User: A histidine sits at one edge of this binding site, on a bacterial HPt domain-containing protein, and the binder is a nanobody.

The target sequence is MSEMTRESVLHDMQEAADRMGLDLEDLQEMIVDVLDDFQEKVKQLQEALNTGDHSTVKAISHDIKGAAANYGLELPSQLASEVEKDFEGQPLEAAKKLVAVVETLCGLNLDQE

The starting nanobody is QVQLVESGGGLVQAGGSLRLSCAASGFISDNPIYHWYRQAPGKEREWVAAIIVSLGKTHYADSVKGRFTISRDNAKNTVYLQMNSLKPEDTAVYYCNVVNPDDDDGYAQYWGQGTQVTVSA

Where do they meet?

Advisor: Every structure and binding outcome here comes from computational prediction, and none is measured. Target His62 hydrogen-bonds to Asn31 in the binder's CDR1 loop. CDR2 lies along the target helix carrying Met30, Asp33, Val34 and Asp37, while CDR3 reaches target Arg19 and Ala69. Numbering is sequential along each chain, with no antibody scheme.

User: What does H59D do to the starting design?

Advisor: Binder His59, in CDR2, rests against target Met30 and hydrogen-bonds to Asp33. The replacement is predicted to destabilize the complex, so histidine stays. No reliable pose emerges, but a carboxylate beside target Asp33 would probably be repelled, and it offers the methionine no ring to lie against.

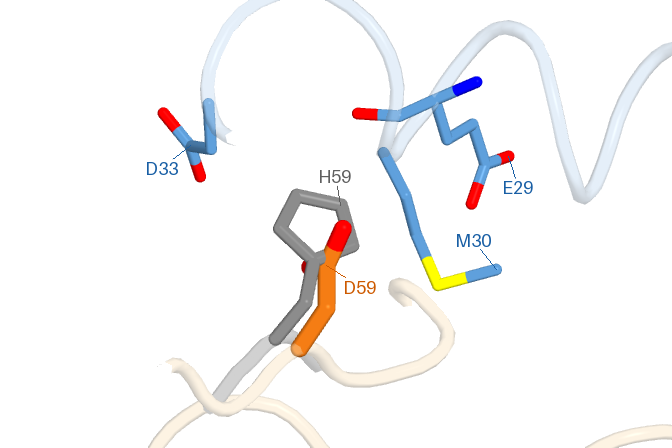
H59D is shown with the old side chain in gray, the new one in orange, and target Glu29, Met30 and Asp33 in blue. These views use one predicted model apiece and draw its polar contacts as dashes; the text goes by what most predictions agree on, which may be fewer bonds.

User: What about I33V with S54R?

Advisor: Ile33 in CDR1 contacts target Asn70 and Tyr71, and Ser54 in CDR2 grazes target Asp63. The variant is about level by the score and is not kept. Arg54 forms a salt bridge with Asp63 and binder Tyr37 meets target Gly21, but the shorter Val33 hardly reaches its partners. The gains and losses may cancel.

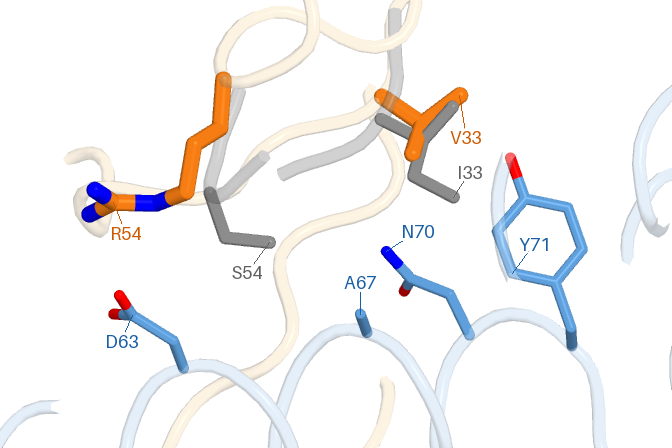
S54R and I33V appear with target Asp63, Ala67, Asn70 and Tyr71.

User: And H59Y?

Advisor: This replaces the same histidine, beside target Met30 and Asp33. Tyrosine is predicted to stabilize the complex, and this variant becomes the current lead. Tyr59 keeps both interactions, while binder Asn31 gains a hydrogen bond to target Asp63 and binder Lys57 a salt bridge to target Asp33. A ring with a hydrogen-bond donor seems to suit this pairing of methionine and acid.

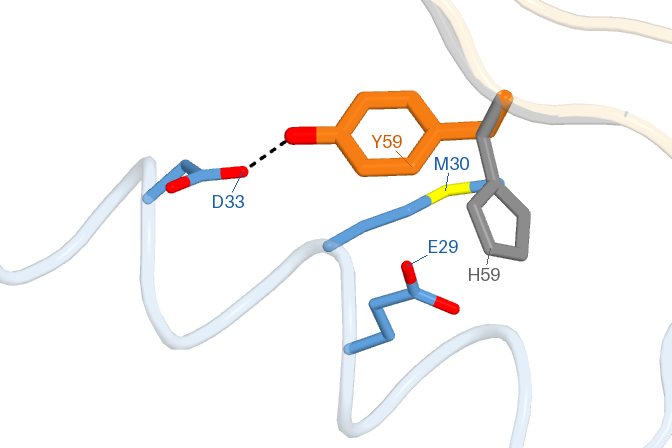
H59Y is shown in superposition near target Glu29, Met30 and Asp33.

User: How do D30S, Y59L and G106S fare together?

Advisor: Binder Asp30 sits near the like charge of target Asp63, Tyr59 holds target Met30 and Asp33, and Gly106 in CDR3 brushes target Ala69. By the score, the variant is far inferior to the current lead, and its placement is uncertain. Leucine's inability to hydrogen-bond to Asp33 is a possible cause, though the replacements cannot be separated.

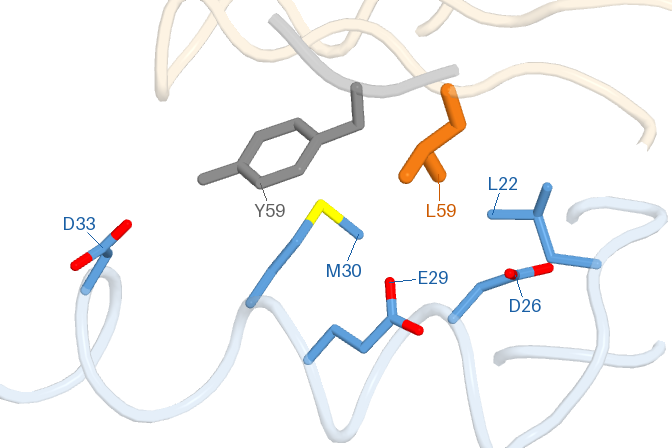
Y59L is drawn with target Leu22, Asp26, Glu29, Met30 and Asp33.

User: What happens with L55A?

Advisor: Leu55 in CDR2 lies against target Asp33 and Asp37. Alanine is predicted to destabilize the complex greatly, so leucine remains. There is no dependable pose to inspect, but a methyl group is probably too small to cover that stretch of helix.

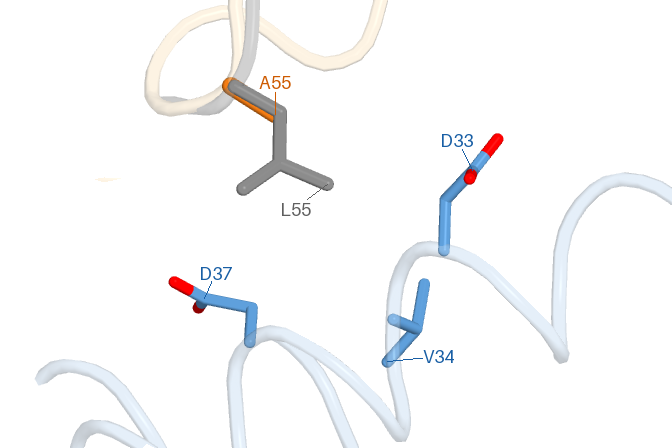
L55A is shown in superposition beside target Asp33, Val34 and Asp37.

User: What of N31D, L55P and Y107S?

Advisor: Binder Asn31 hydrogen-bonds to target Asp63, Leu55 contacts target Asp33 and Asp37, and Tyr107 in CDR3 leans on target Arg19 and Ala69. This combination is far inferior by the score and is dropped. Its pose is unresolved. An acid facing Asp63, a constrained CDR2 backbone and a missing aromatic ring could each contribute.

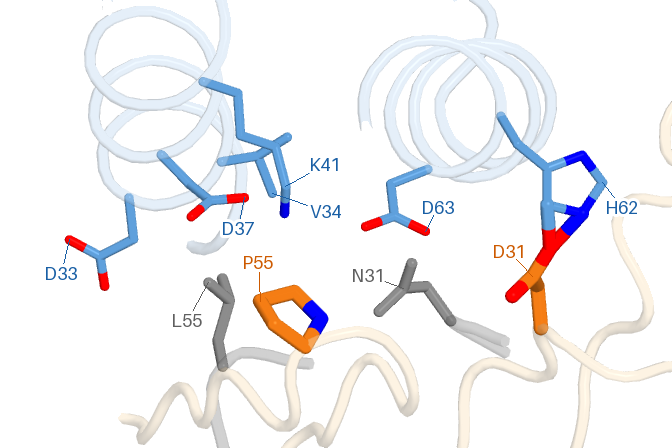
N31D and L55P appear with target Asp33, Val34, Asp37, His62 and Asp63.

User: How does P101W compare?

Advisor: Pro101 in CDR3 sits against target Gly66. Tryptophan is superior by the score and is carried forward. Trp101 rests on target Ala69, binder Leu55 reaches target Val34, and binder Asp103 forms a salt bridge with target Lys65, although Asn31 loses its packing against target Asp63. Exchanging proline for a broad ring may let the loop settle differently on the helix.

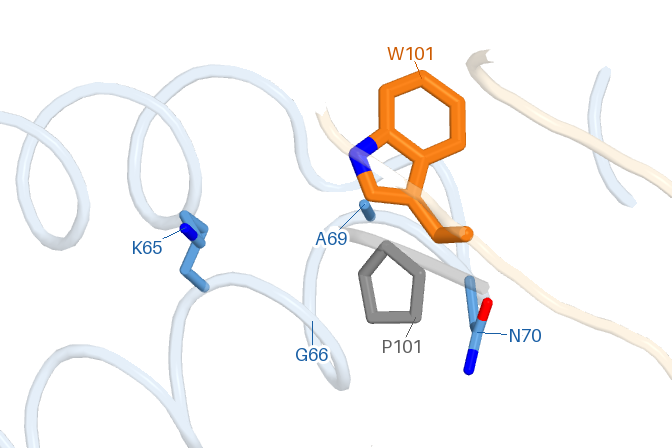
P101W is drawn with target Lys65, Gly66, Ala69 and Asn70.

User: And I33F with A108G?

Advisor: Binder Ile33 touches target Asn70 and Tyr71, while Ala108 in CDR3 has no consistent partner. The pair is predicted to stabilize the complex and joins the current lead. Phe33 nestles among target Met20, Met30 and Tyr71, and binder Tyr37 and Ile52 gain contacts with target Gly21 and Tyr71, respectively. The larger ring plausibly fills this hydrophobic patch better, though Gly108 may also help.

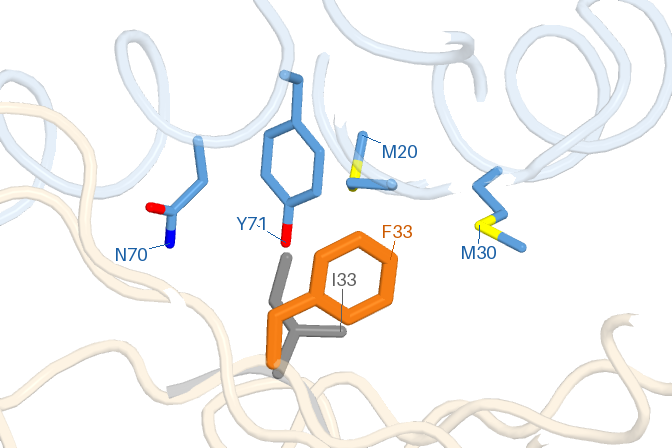
I33F appears among target Met20, Met30, Asn70 and Tyr71.

User: What follows from V53P, Y59H and D102Y?

Advisor: Val53 in CDR2 and Asp102 in CDR3 make no lasting contact, while Tyr59 engages target Met30 and Asp33. The variant is superior by the score and becomes the current lead. The pose shifts: Tyr102 covers target Lys65, Gly66 and Ala69, Pro53 grazes target Asp37, and His59 holds both Met30 and Asp33. Binder Ser29 takes over from Asn31 in hydrogen bonding to target Asp63, and Phe33 gains target Val34 and Asp37. Since histidine alone is inferior to tyrosine in the earlier comparison, the benefit probably comes from the other replacements or the new pose.

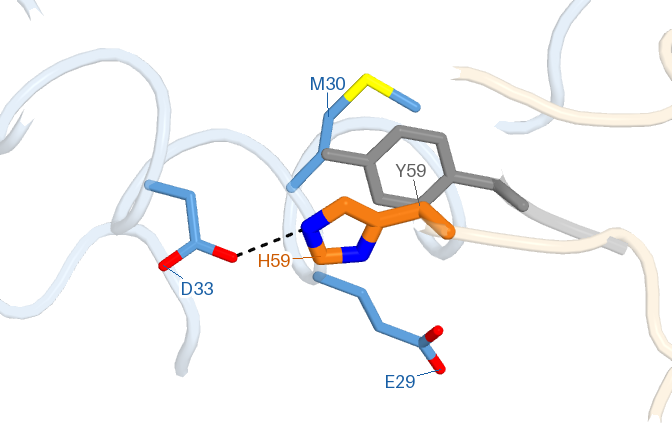
Y59H is drawn beside target Glu29, Met30 and Asp33.

User: What about P32A, N100G and W101D?

Advisor: Pro32 in CDR1 has no regular partner. In CDR3, Asn100 contacts target Ala67, and Trp101 now only brushes target His62 and Asn70. Together the replacements are predicted to destabilize the complex severely, and the current lead stands. Without a trustworthy pose, contacts cannot explain this, although losing proline might loosen CDR1.

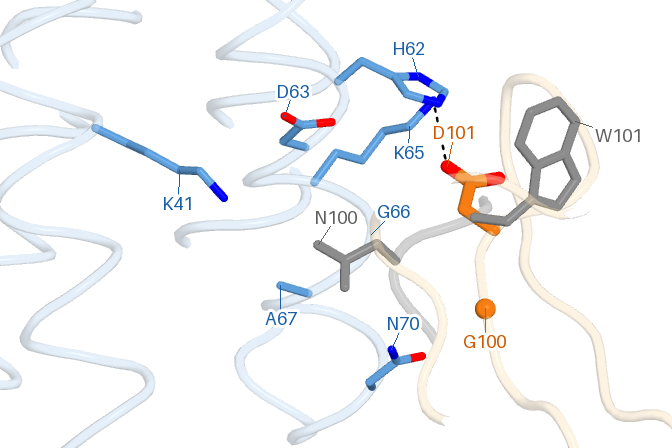
W101D and N100G appear with target His62, Lys65, Gly66, Ala67 and Asn70.

User: And K57I, W101D and G106P?

Advisor: Lys57 in CDR2 lies against target Asp33, Trp101 skims target His62 and Asn70, and Gly106 has no stable contact. The result is far inferior by the score and is set aside. In a shifted pose, Ile57 meets target Val34 and Asp37 while Phe33 loses them, Asp101 only grazes target Gly66 and Asn70, and binder Ser29 loses its hydrogen bond. Removing a positive charge beside the acidic helix may be part of the cost.

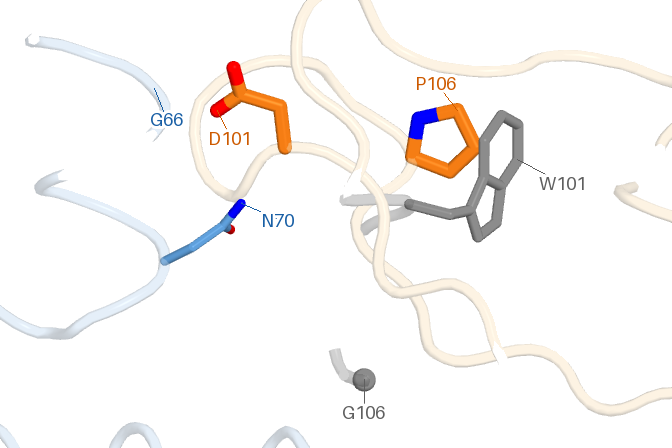
W101D and G106P are shown in superposition near target Gly66 and Asn70.

User: How about D30S, N100D and Y102D?

Advisor: Binder Asp30 lightly touches target Asp63, Asn100 rests on target Ala67, and Tyr102 covers target Lys65, Gly66 and Ala69. This set is predicted to destabilize the complex strongly and is not kept. Neither new aspartate finds a steady partner, Ser30 brushes target His62, and the pose moves, taking Phe33 off target Val34 and Asp37. The added acids probably pay a desolvation cost over the target's uncharged glycine and alanines.

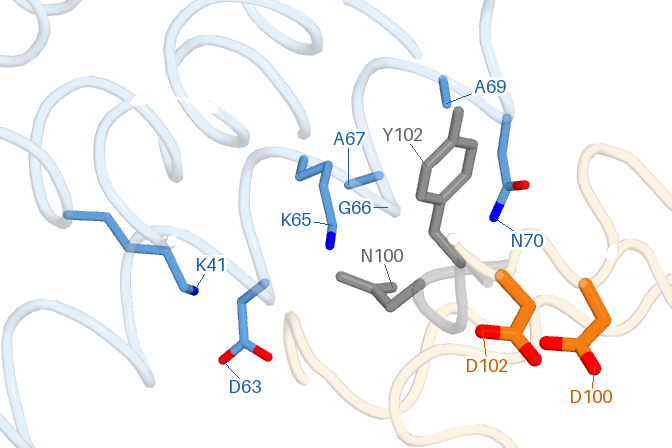
Y102D and N100D are drawn with target Lys65, Gly66, Ala67 and Ala69.

User: What do D30Y, I52K and G108V do?

Advisor: Binder Asp30 and Gly108 just reach target Asp63 and Asn70, respectively, while Ile52 in CDR2 presses against target Asp33 and Val34. By the score the variant is far inferior, so the current lead is unchanged. No clear pose results. Burying lysine against Val34, or crowding Asn70 with valine, could be responsible.

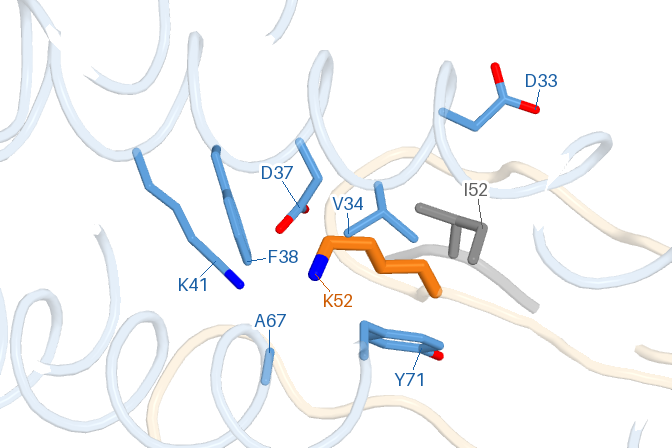
I52K is shown in superposition with target Asp33, Val34, Asp37, Phe38 and Tyr71.

User: What about N100G, W101D and G106P?

Advisor: Binder Asn100 contacts target Ala67, Trp101 skims target His62 and Asn70, and Gly106 lacks a steady partner. This combination is predicted to stabilize the complex and becomes the current lead. Asp101 forms a salt bridge with target Lys65 and a backbone hydrogen bond to His62, while Gly100 grazes target Gly66 and Asn70. The backbones of Pro106 and Gly108 bond to Asn70 in place of binder Val99, and Tyr107 hydrogen-bonds to target Glu74. Each replacement also occurs in a far inferior variant, so they may reshape CDR3 cooperatively, or P32A and K57I may account for those earlier results.

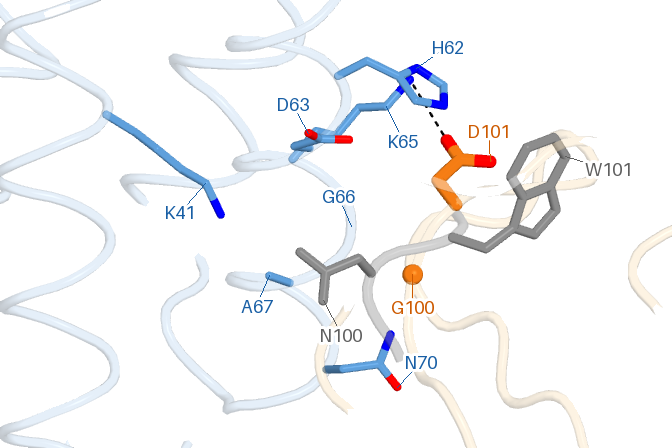
W101D and N100G appear beside target His62, Lys65, Gly66, Ala67 and Asn70.

User: How do V99I, P106V and G108F compare?

Advisor: All three CDR3 residues engage target Asn70, Val99 by packing and the others through backbone hydrogen bonds. The variant is far inferior by the score and is discarded. Ile99 still touches Asn70, but Val106 and Phe108 make no steady contact, and Asp101 loses its bond to target His62. Proline and glycine probably favor a loop shape that presents the backbone to Asn70.

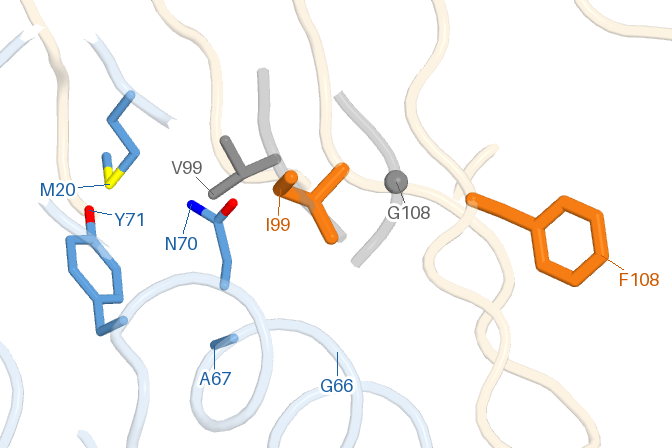
V99I and G108F are drawn with target Met20, Gly66, Ala67, Asn70 and Tyr71.

User: And G100N with Q109Y?

Advisor: In CDR3, Gly100 brushes target Gly66 and Asn70, and Gln109 hydrogen-bonds to the backbone of target Arg19. The pair is predicted to destabilize the complex greatly, so neither is adopted. Tyr109 lies on Arg19 without that bond, Asn100 grazes Asn70, and the pose shifts, pulling Phe33 from target Val34 and Ala67. Either the lost bond or the added bulk could be the cause.

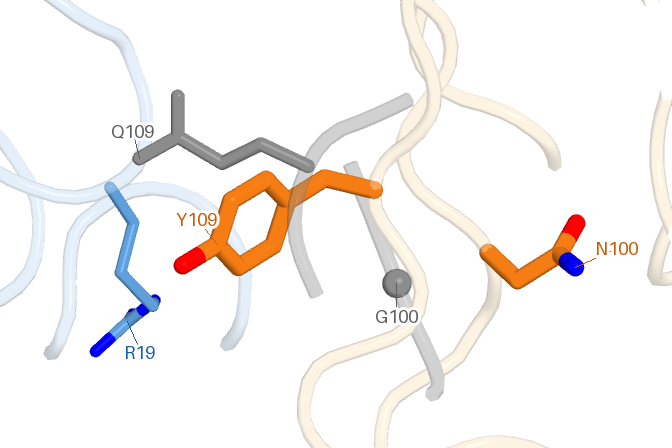
Q109Y and G100N are shown in superposition with target Arg19.

User: What does Y107Q do?

Advisor: Binder Tyr107 lies across target Arg19, Ala69 and Glu74, hydrogen-bonding to the glutamate. Glutamine is inferior by the score, so tyrosine stays. Gln107 keeps Arg19 and Ala69 but loses Glu74, and a new salt bridge from the binder's own Lys65 to target Glu29 apparently does not compensate. Tyrosine's ring and hydroxyl seem better able to span this patch.

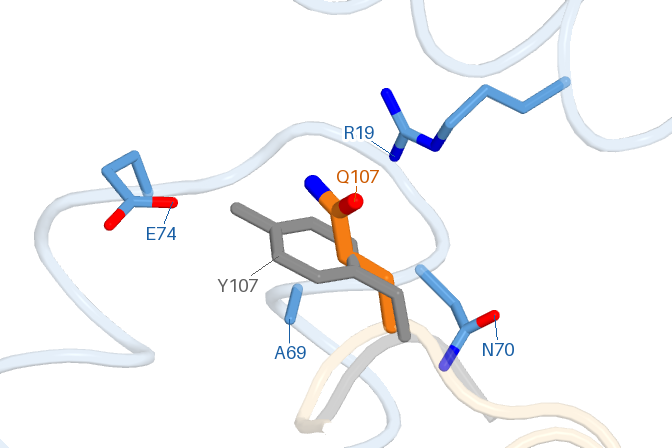
Y107Q appears with target Arg19, Ala69, Asn70 and Glu74.

User: Which design is best overall?

Advisor: It is the current lead, which is far superior to the start by the score and has a confidently predicted interface. It carries I33F, V53P, N100G, P101D, D102Y, G106P and A108G, with position 59 back at histidine.

Its sequence is QVQLVESGGGLVQAGGSLRLSCAASGFISDNPFYHWYRQAPGKEREWVAAIIPSLGKTHYADSVKGRFTISRDNAKNTVYLQMNSLKPEDTAVYYCNVVGDYDDDPYGQYWGQGTQVTVSA

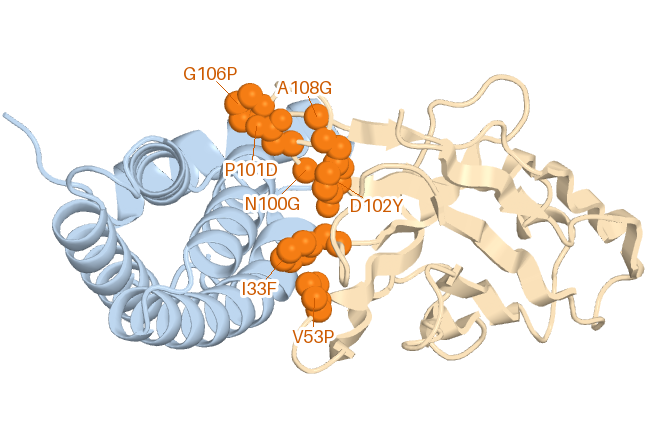
The whole final complex shows the target in pale blue, the binder in pale orange, and side chains that differ from the start as orange spheres.

User: What does this target want from a binder?

Advisor: The predictions favor a hydrophobic center, with binder Phe33 against target Val34, Ala67 and Tyr71, binder Ile52 on target Val34, and framework Trp47 over target Leu22 and Met30. Around it they favor hydrogen-bond donors facing the target's acids: histidine or tyrosine at binder position 59 for Asp33, Ser54 for Asp37, Ser29 for Asp63 and Tyr107 for Glu74.

In CDR3, they favor Asp101 beside target His62 and Lys65, together with Gly100, Pro106 and Gly108 in a loop that offers its backbone to target Asn70, and Gln109 reaching the backbone of target Arg19.

Single replacements argue against aspartate at binder position 59, glutamine at 107 and, at least in the earlier pose, alanine at 55. Combined replacements suggest, less certainly, avoiding a charge at 52, acids at 100 and 102, bulky side chains at 108, and the loss of Pro32 or Lys57.